User: How does an antibody grip a site where acidic side chains crowd around a few hydrophobic ones? Covering a carboxylate strips away water, which has an energetic cost. The site here is a helix and its adjoining loop on a ribbon-helix-helix CopG family protein from Actinophytocola oryzae.

Target: MLGNRTDVEEALEGRLATDPRRINVAISPDTVRALERLIECEDVTLTEALRRLVGYGDFVYRAMRDRGEQLFLTGPDGPREVVLL

Starting antibody Fv: VH: EVQLQESGPSLVKPSQTLSLTCSVTGDAVTNNSWSWIRKFPGNKLEYMGYIRKSGSIFYHPSLKSRISITRDTSKNQHYLQLSSVTTEDTATYYCANPHEDYWGEGTLVTVSA VL: DIVLTQSPATLSVTPGDSVSLSCRASQSVSWILHWYQQKSHESPRLLIKYASRLESGIPSRFSGSGSGTDFTLSINSVETEDFGMYFCQQNYSSARTFGGGTKLEIK

Predicted complex (target, then binder):
């Protein structure tokens, strides 16, 4: 899955304007900063950053809301439960 | 702390391949995105391409038939190759991560018969 | 490609003057536009990210504004160390581009 010139489908990249929807929404400074962090850390476009963060949020939302699962983060300070309000 | 150094020939003949090395110190080459940028006579900058942390690569469409960017994690280096050069490829070449304000010193490459 | 048109091409000023440098994009880049300075015989230096976020260590006389297609870099009371080239640069597209630059020079 490397983006190189041997992938003919990359030549069609410019045609996505007819497939994706455009949205116009006001977003908070916190949301702007979250998008900017992902852009910088992963070196992706704004559109890709939005796709990823929405994807992460949707995954968590469905796991917790629909299946009643608990969310934990494990790091150097040990596990912490994340409680979403 | 993070430092970048370009190395390679300063003179290349037309039709040859220009090959440059960027040596990274102060961090692993896989911990940042790395770009190649060149400055032409006349102070015009061109963003040539970049390699992401993931290893995925983007080449500017104007160069895509002639450019290659790679990295070597064991040597902590990344590389630019530009094939079939002409005198219009004469420029100062920078390796960089512009968003983090990491820039090499730049290396002037002259393409001349 | 998204073309960034900077104006003026050259700006001659006396230290102490305040100036504005324009960058206009051929299509919207939202706020994903950055400003760099390059002095003679030096590498570029990041001044401003995301149209208006001043980078650490950059003097507060520098500021940026704009969104979409029209962007401005302002320098309040130009100092002698400010002379050099200024470039805008967009990362909105995967095909990143620089503006043509504005040369700030002493009158």
């Amino acid at each position: 899955m490397l983006g190189n010139r041997t992938d003919v489908e990359e030549a069609l990249e410019g045609r996505l304007a007819t497939d994706p929807r455009r949205i116009n929404v006001a977003i908070s400074p916190d949301t702007v900063r979250a998008l900017e962090r992902l852009i910088e850390c992963e070196d992706v476009t704004l559109t890709e950053a939005l796709r990823r963060l929405v994807g992460y949020g949707d995954f968590v939302y469905r796991a917790m809301r629909d299946r009643g699962e608990q969310l934990f983060l494990t790091g150097p300070d040990g596990p912490r439960e994340v409680v979403l309000l | 702390e993070v430092q970048l150094q370009e190395s390679g020939p300063s003179l290349v003949k037309p039709s040859q391949t220009l090959s440059l090395t960027c040596s990274v110190t102060g961090d692993a080459v896989t911990n940042n995105s790395w770009s190649w940028i060149r400055k032409f006579p006349g102070n015009k900058l061109e963003y040539m391409g970049y390699i992401r942390k993931s290893g995925s690569i983007f080449y500017h469409p104007s160069l895509k038939s002639r450019i290659s960017i790679t990295r070597d994690t064991s040597k902590n280096q990344h590389y630019l190759q530009l094939s079939s050069v002409t005198t219009e490829d004469t420029a100062t070449y920078y390796c960089a991560n512009p968003h983090e304000d990491y820039w090499g010193e730049g290396t002037l490459v002259t393409v001349s018969a | 490609d998204i073309v960034l048109t900077q104006s003026p091409a050259t700006l001659s000023v006396t230290p102490g003057d305040s100036v504005s440098l324009s960058c206009r994009a051929s299509q919207s880049v939202s706020w994903i536009l950055h400003w760099y300075q390059q002095k003679s015989h030096e590498s570029p230096r990041l001044l401003i990210k995301y149209a208006s976020r001043l980078e650490s260590g950059i003097p507060s006389r520098f500021s940026g504004s704009g969104s979409g297609t029209d962007f401005t870099l302002s320098i309040n009371s130009v100092e002698t160390e400010d002379f050099g080239m200024y470039f805008c640069q967009q990362n909105y597209s995967s095909a990143r581009t620089f503006g043509g630059g504005t040369k700030l020079e002493i009158k």

Expert: All structures and outcomes here are predicted, and none is measured. Numbering runs sequentially along each chain.

At the start, light-chain K49, Y50 and R53 meet target E40, and the last two also reach E36. Light-chain W31 lies against target V32 and L46. Target D43 sits among heavy-chain S33 and R52 and light-chain R96, while heavy-chain K53 hydrogen-bonds to the backbone of target C41.

User: Does heavy-chain Y50D/light-chain K49F hurt binding?

Expert: Yes, predicted binding suffers badly. Light-chain K49 forms a salt bridge with target E40, which phenylalanine cannot do. Heavy-chain Y50 grazes target D43, so aspartate there may be repelled. The candidate has no reliable pose to confirm either explanation, and the parent sequence stays.

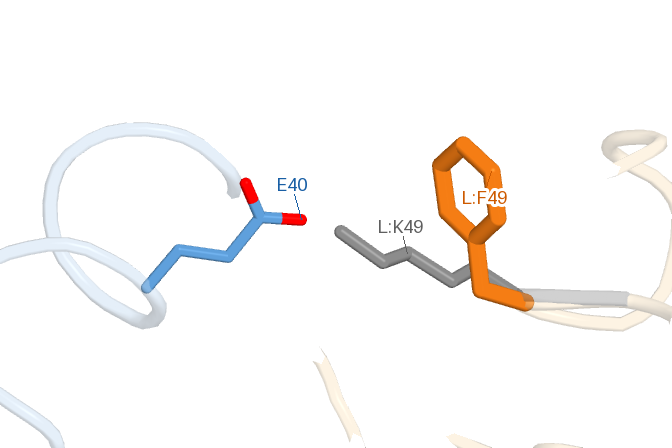
Light-chain K49F is overlaid on the parent's pose near target E40, with the old side chain gray, the new one orange and the target blue. In every panel, a dashed line is a polar contact in that particular model; the text counts only contacts that most of the models share.

User: Report the expected outcome of light-chain Y92G relative to the parent sequence.

Expert: Likely comparable, and it is not kept. The tyrosine only brushes target R22, T45 and L46, and glycine still brushes T45, suggesting that the ring contributes little.

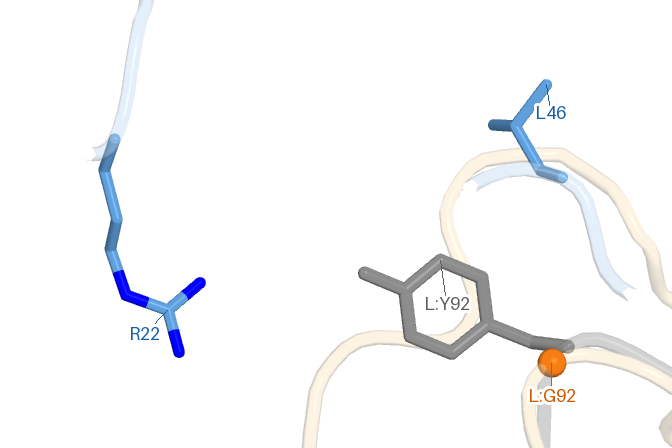
Light-chain Y92G is shown with target R22 and L46.

User: Up, down, or flat: binding after heavy-chain S33K?

Expert: Down, by prediction, so serine stays. It hydrogen-bonds to target D43 and fits against it, whereas the lysine candidate cannot be placed with confidence. Despite its complementary charge, lysine may be too long here.

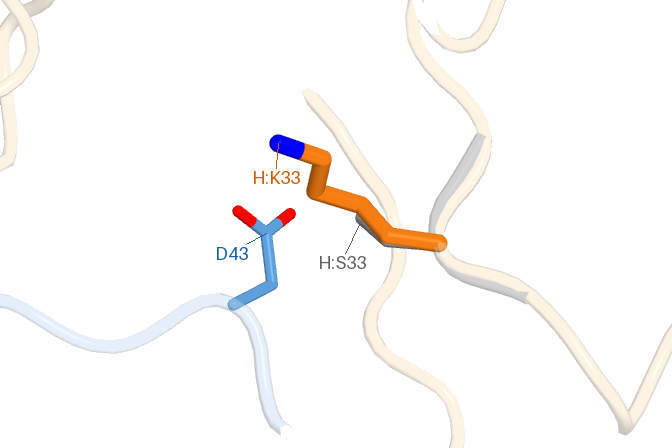
Heavy-chain S33K is overlaid on the parent's pose beside target D43.

User: In your view, does light-chain S94E push affinity up or down?

Expert: Up, as modelled, and it joins the parent sequence. Both serine and glutamate only skim target T45, so the contacts do not explain the gain.

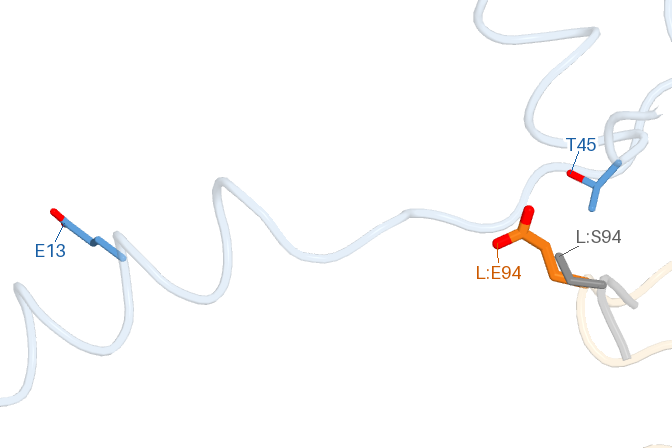
Light-chain S94E is shown with target E13 and T45.

User: Does heavy-chain H99N hurt binding?

Expert: No, predicted binding is essentially unchanged. Histidine has only a marginal contact with target E40, and asparagine makes no lasting one, so little seems to be lost. Histidine stays.

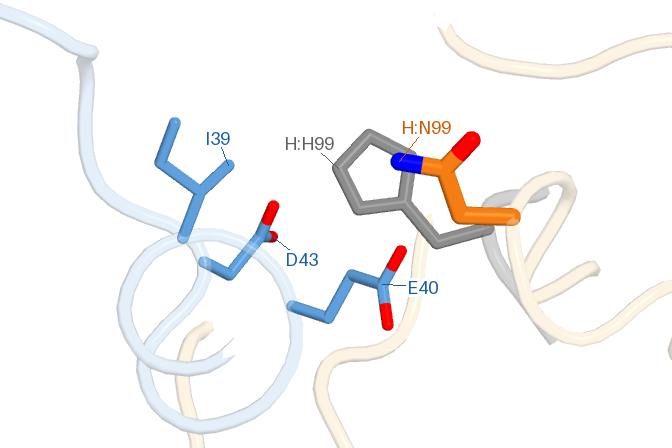
Heavy-chain H99N is shown with target I39, E40 and D43.

User: What is the expected outcome of heavy-chain S33A/K53Q against the parent sequence?

Expert: Likely much impaired, and both are discarded. Alanine loses the hydrogen bond to target D43, and glutamine loses the one to the target C41 backbone. Light-chain Y92 settles against target L46, apparently without compensating. Either lost bond could matter.

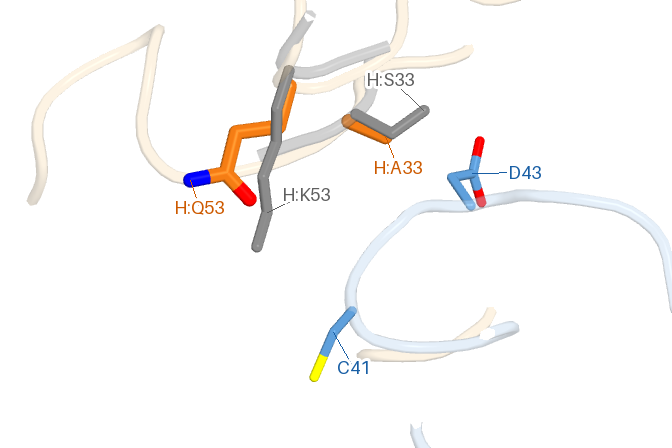
Heavy-chain S33A/K53Q is shown with target C41 and D43.

User: Up, down, or flat after heavy-chain Y50H/light-chain R96Y?

Expert: Computed binding goes down, so neither is kept. Both new rings rest against target D43, which also gains hydrogen bonds from light-chain Y96 and heavy-chain H99. However, the arginine's salt bridge to it disappears. Neutral contacts may be a poor substitute for that charge, though neither substitution is isolated.

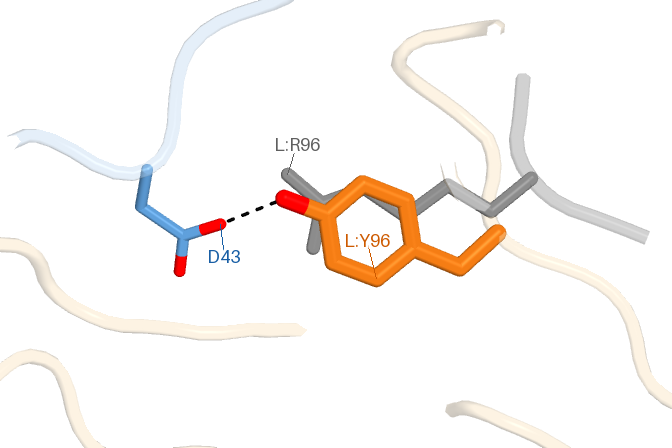
Light-chain R96Y is shown with target D43.

User: Which way would you expect light-chain N91S to push affinity?

Expert: Neither direction, the prediction suggests. Only a faint contact with target T45 disappears with the shorter side chain. The parent sequence stays.

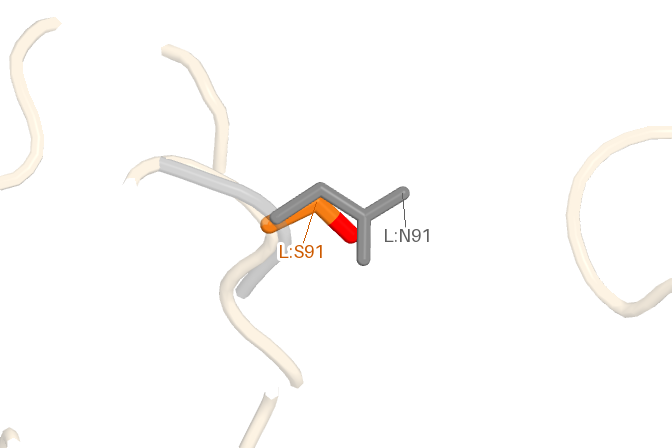
Light-chain N91S is shown with no target residue near enough to draw.

User: Does heavy-chain H99Y/light-chain Y50F hurt binding?

Expert: No, it is predicted to help, and both enter the parent sequence. Where histidine grazes target E40, heavy-chain Y99 lies against I39 and E40. Light-chain Y50 rests on target E36 in the outgoing parent, while F50 covers E36, I39 and E40. Burying the isoleucine and the glutamates' carbon stems plausibly helps, but the credit belongs to the pair.

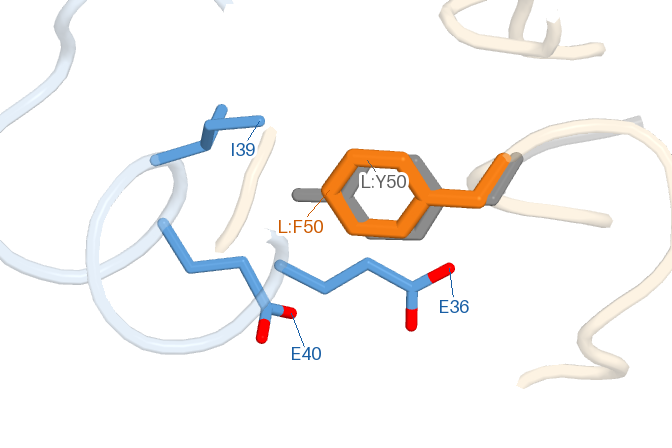
Light-chain Y50F is shown with target E36, I39 and E40.

User: Report the expected outcome of light-chain N91S on this parent sequence.

Expert: Likely comparable again, and it is not adopted. Serine gives up the same glancing contact with target T45, which appears dispensable in both backgrounds.

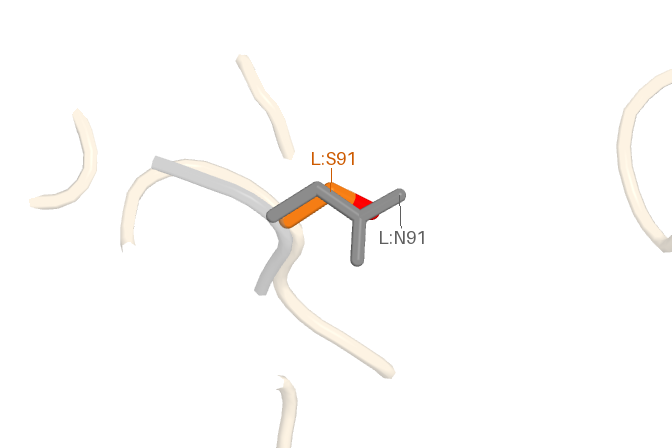
Light-chain N91S is shown without target residues, none being close enough.

User: Up, down, or flat: binding after light-chain F50I/R96L?

Expert: Sharply down in the prediction, so both are dropped. F50 spans target E36, I39 and E40, while R96 holds target D43 through a salt bridge and a backbone hydrogen bond. The replacements offer neither a flat ring nor a charge, a plausible cause, although no dependable pose emerges.

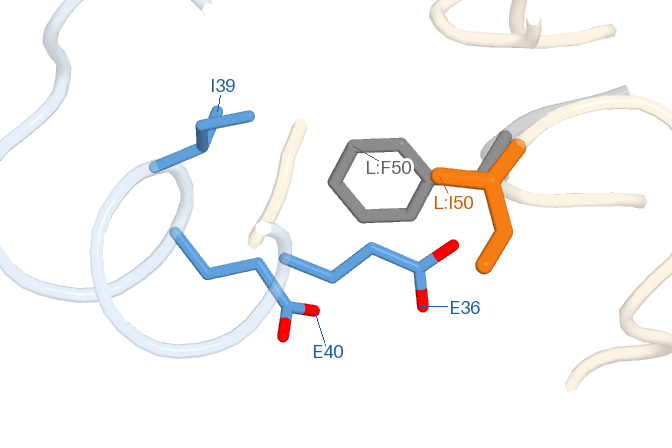
Light-chain F50I is overlaid on the parent's pose with target E36, I39 and E40.

User: Do you think heavy-chain K53V moves affinity up or down?

Expert: Down, as computed, and lysine stays. Valine's short, nonpolar side chain cannot keep the hydrogen bond to the target C41 backbone, and heavy-chain Y99 also loses its packing against target E40. This position seems to need a long, probably charged, donor.

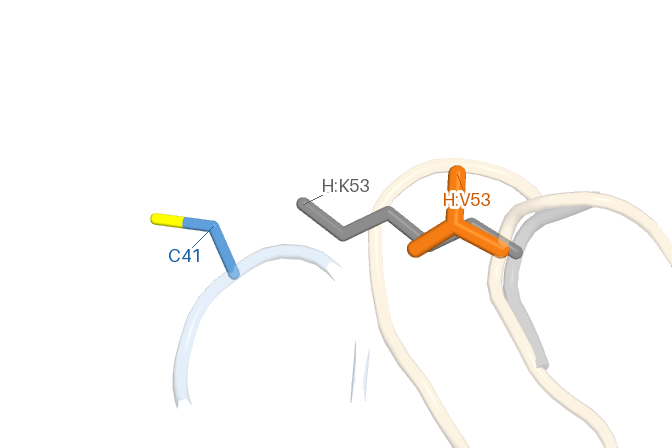
Heavy-chain K53V is shown with target C41.

User: Does heavy-chain S33H/light-chain F50Y/light-chain S93H hurt binding?

Expert: Yes, the predicted loss is large, and none is retained. Heavy-chain H33 contacts target E42 and D43 and bonds to the C41 backbone, but lacks serine's hydrogen bond to D43. Light-chain Y50 gains a hydrogen bond to target E40, yet both it and heavy-chain Y99 lose target I39. Light-chain H93, like serine, hardly reaches target T45. The losses at D43 and I39 may outweigh the new bonds.

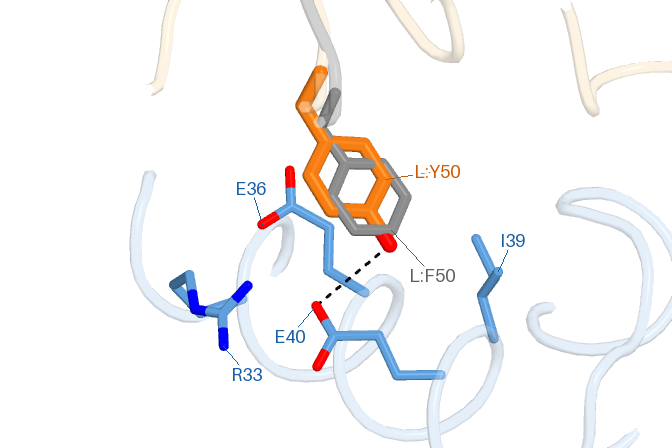
Light-chain F50Y is shown with target R33, E36, I39 and E40.

User: How is light-chain K49H/F50R expected to compare with the parent sequence?

Expert: Likely far weaker, so the parent sequence stands. Mostly neutral histidine would poorly replace lysine's salt bridge to target E40, and arginine removes the ring covering target E36, I39 and E40. This is inference, since the candidate's placement is uncertain.

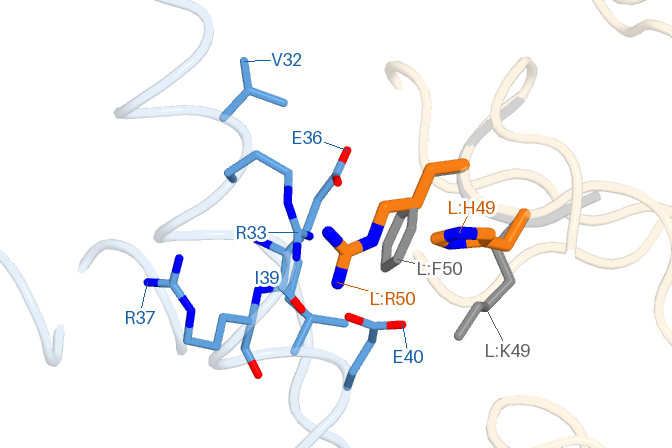
Light-chain K49H/F50R is overlaid on the parent's pose with target V32, R33, E36, R37, I39 and E40.

User: Up, down, or flat after heavy-chain E100R/light-chain N91S/light-chain R96K?

Expert: Up, by prediction, and all three are kept. Light-chain K96 preserves the salt bridge to target D43 without arginine's backbone bond. Neither heavy-chain R100 nor light-chain S91 contacts the target steadily. Heavy-chain K53 trades its bond to target C41 for a salt bridge with E42, heavy-chain Y50 closes against target D43, and heavy-chain Y99 loses target I39. Added positive charge may suit this acidic site, but no single substitution can be credited.

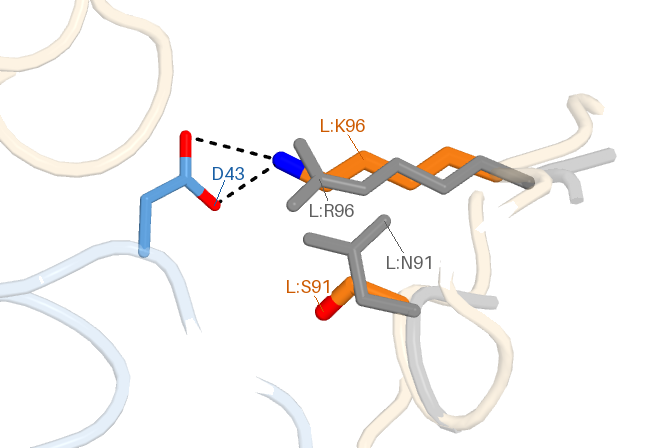
Light-chain N91S/R96K is shown with target D43.

User: Which design is best overall?

Expert: This last candidate, which has a confidently modelled interface and is predicted to bind far better than the start. It carries heavy-chain H99Y/E100R and light-chain Y50F/N91S/S94E/R96K.

Final sequence: VH: EVQLQESGPSLVKPSQTLSLTCSVTGDAVTNNSWSWIRKFPGNKLEYMGYIRKSGSIFYHPSLKSRISITRDTSKNQHYLQLSSVTTEDTATYYCANPYRDYWGEGTLVTVSA VL: DIVLTQSPATLSVTPGDSVSLSCRASQSVSWILHWYQQKSHESPRLLIKFASRLESGIPSRFSGSGSGTDFTLSINSVETEDFGMYFCQQSYSEAKTFGGGTKLEIK

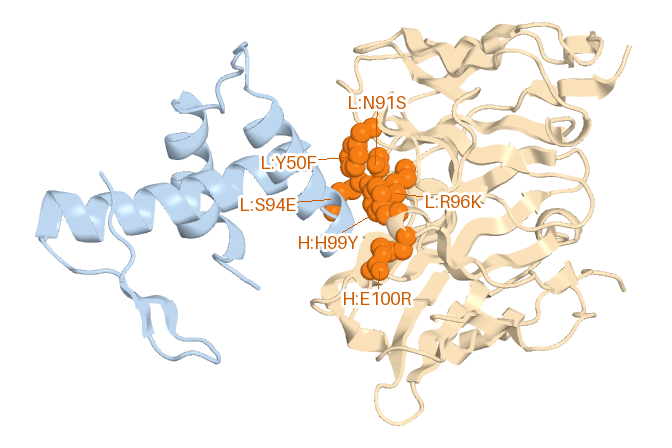
The whole final complex shows the target in pale blue and the binder in pale orange, with side chains that differ from the start as orange spheres.

User: What does this target want from a binder?

Expert: The predictions favor well-placed positive charges: light-chain K49 and R53 at target E40, R53 also at E36, heavy-chain K53 near target C41 and E42, and lysine or arginine at light-chain 96 for target D43. Small, hydrogen-bonding heavy-chain S33 helps enclose D43, alongside heavy-chain Y50 and R52.

They also favor aromatic cover for the helix, with light-chain F50 and heavy-chain Y99 as a pair. Light-chain W31 and I32 cover target L46, though neither is varied. Light-chain 91 and 92 tolerate smaller residues, and glutamate is favored at light-chain 94, where it ends up against target T45, so net charge is not the whole story.

The predictions argue against bulk at heavy-chain 33, a short nonpolar residue at heavy-chain 53, and combinations that remove the positive charge at light-chain 49 or 96, even when new neutral contacts appear.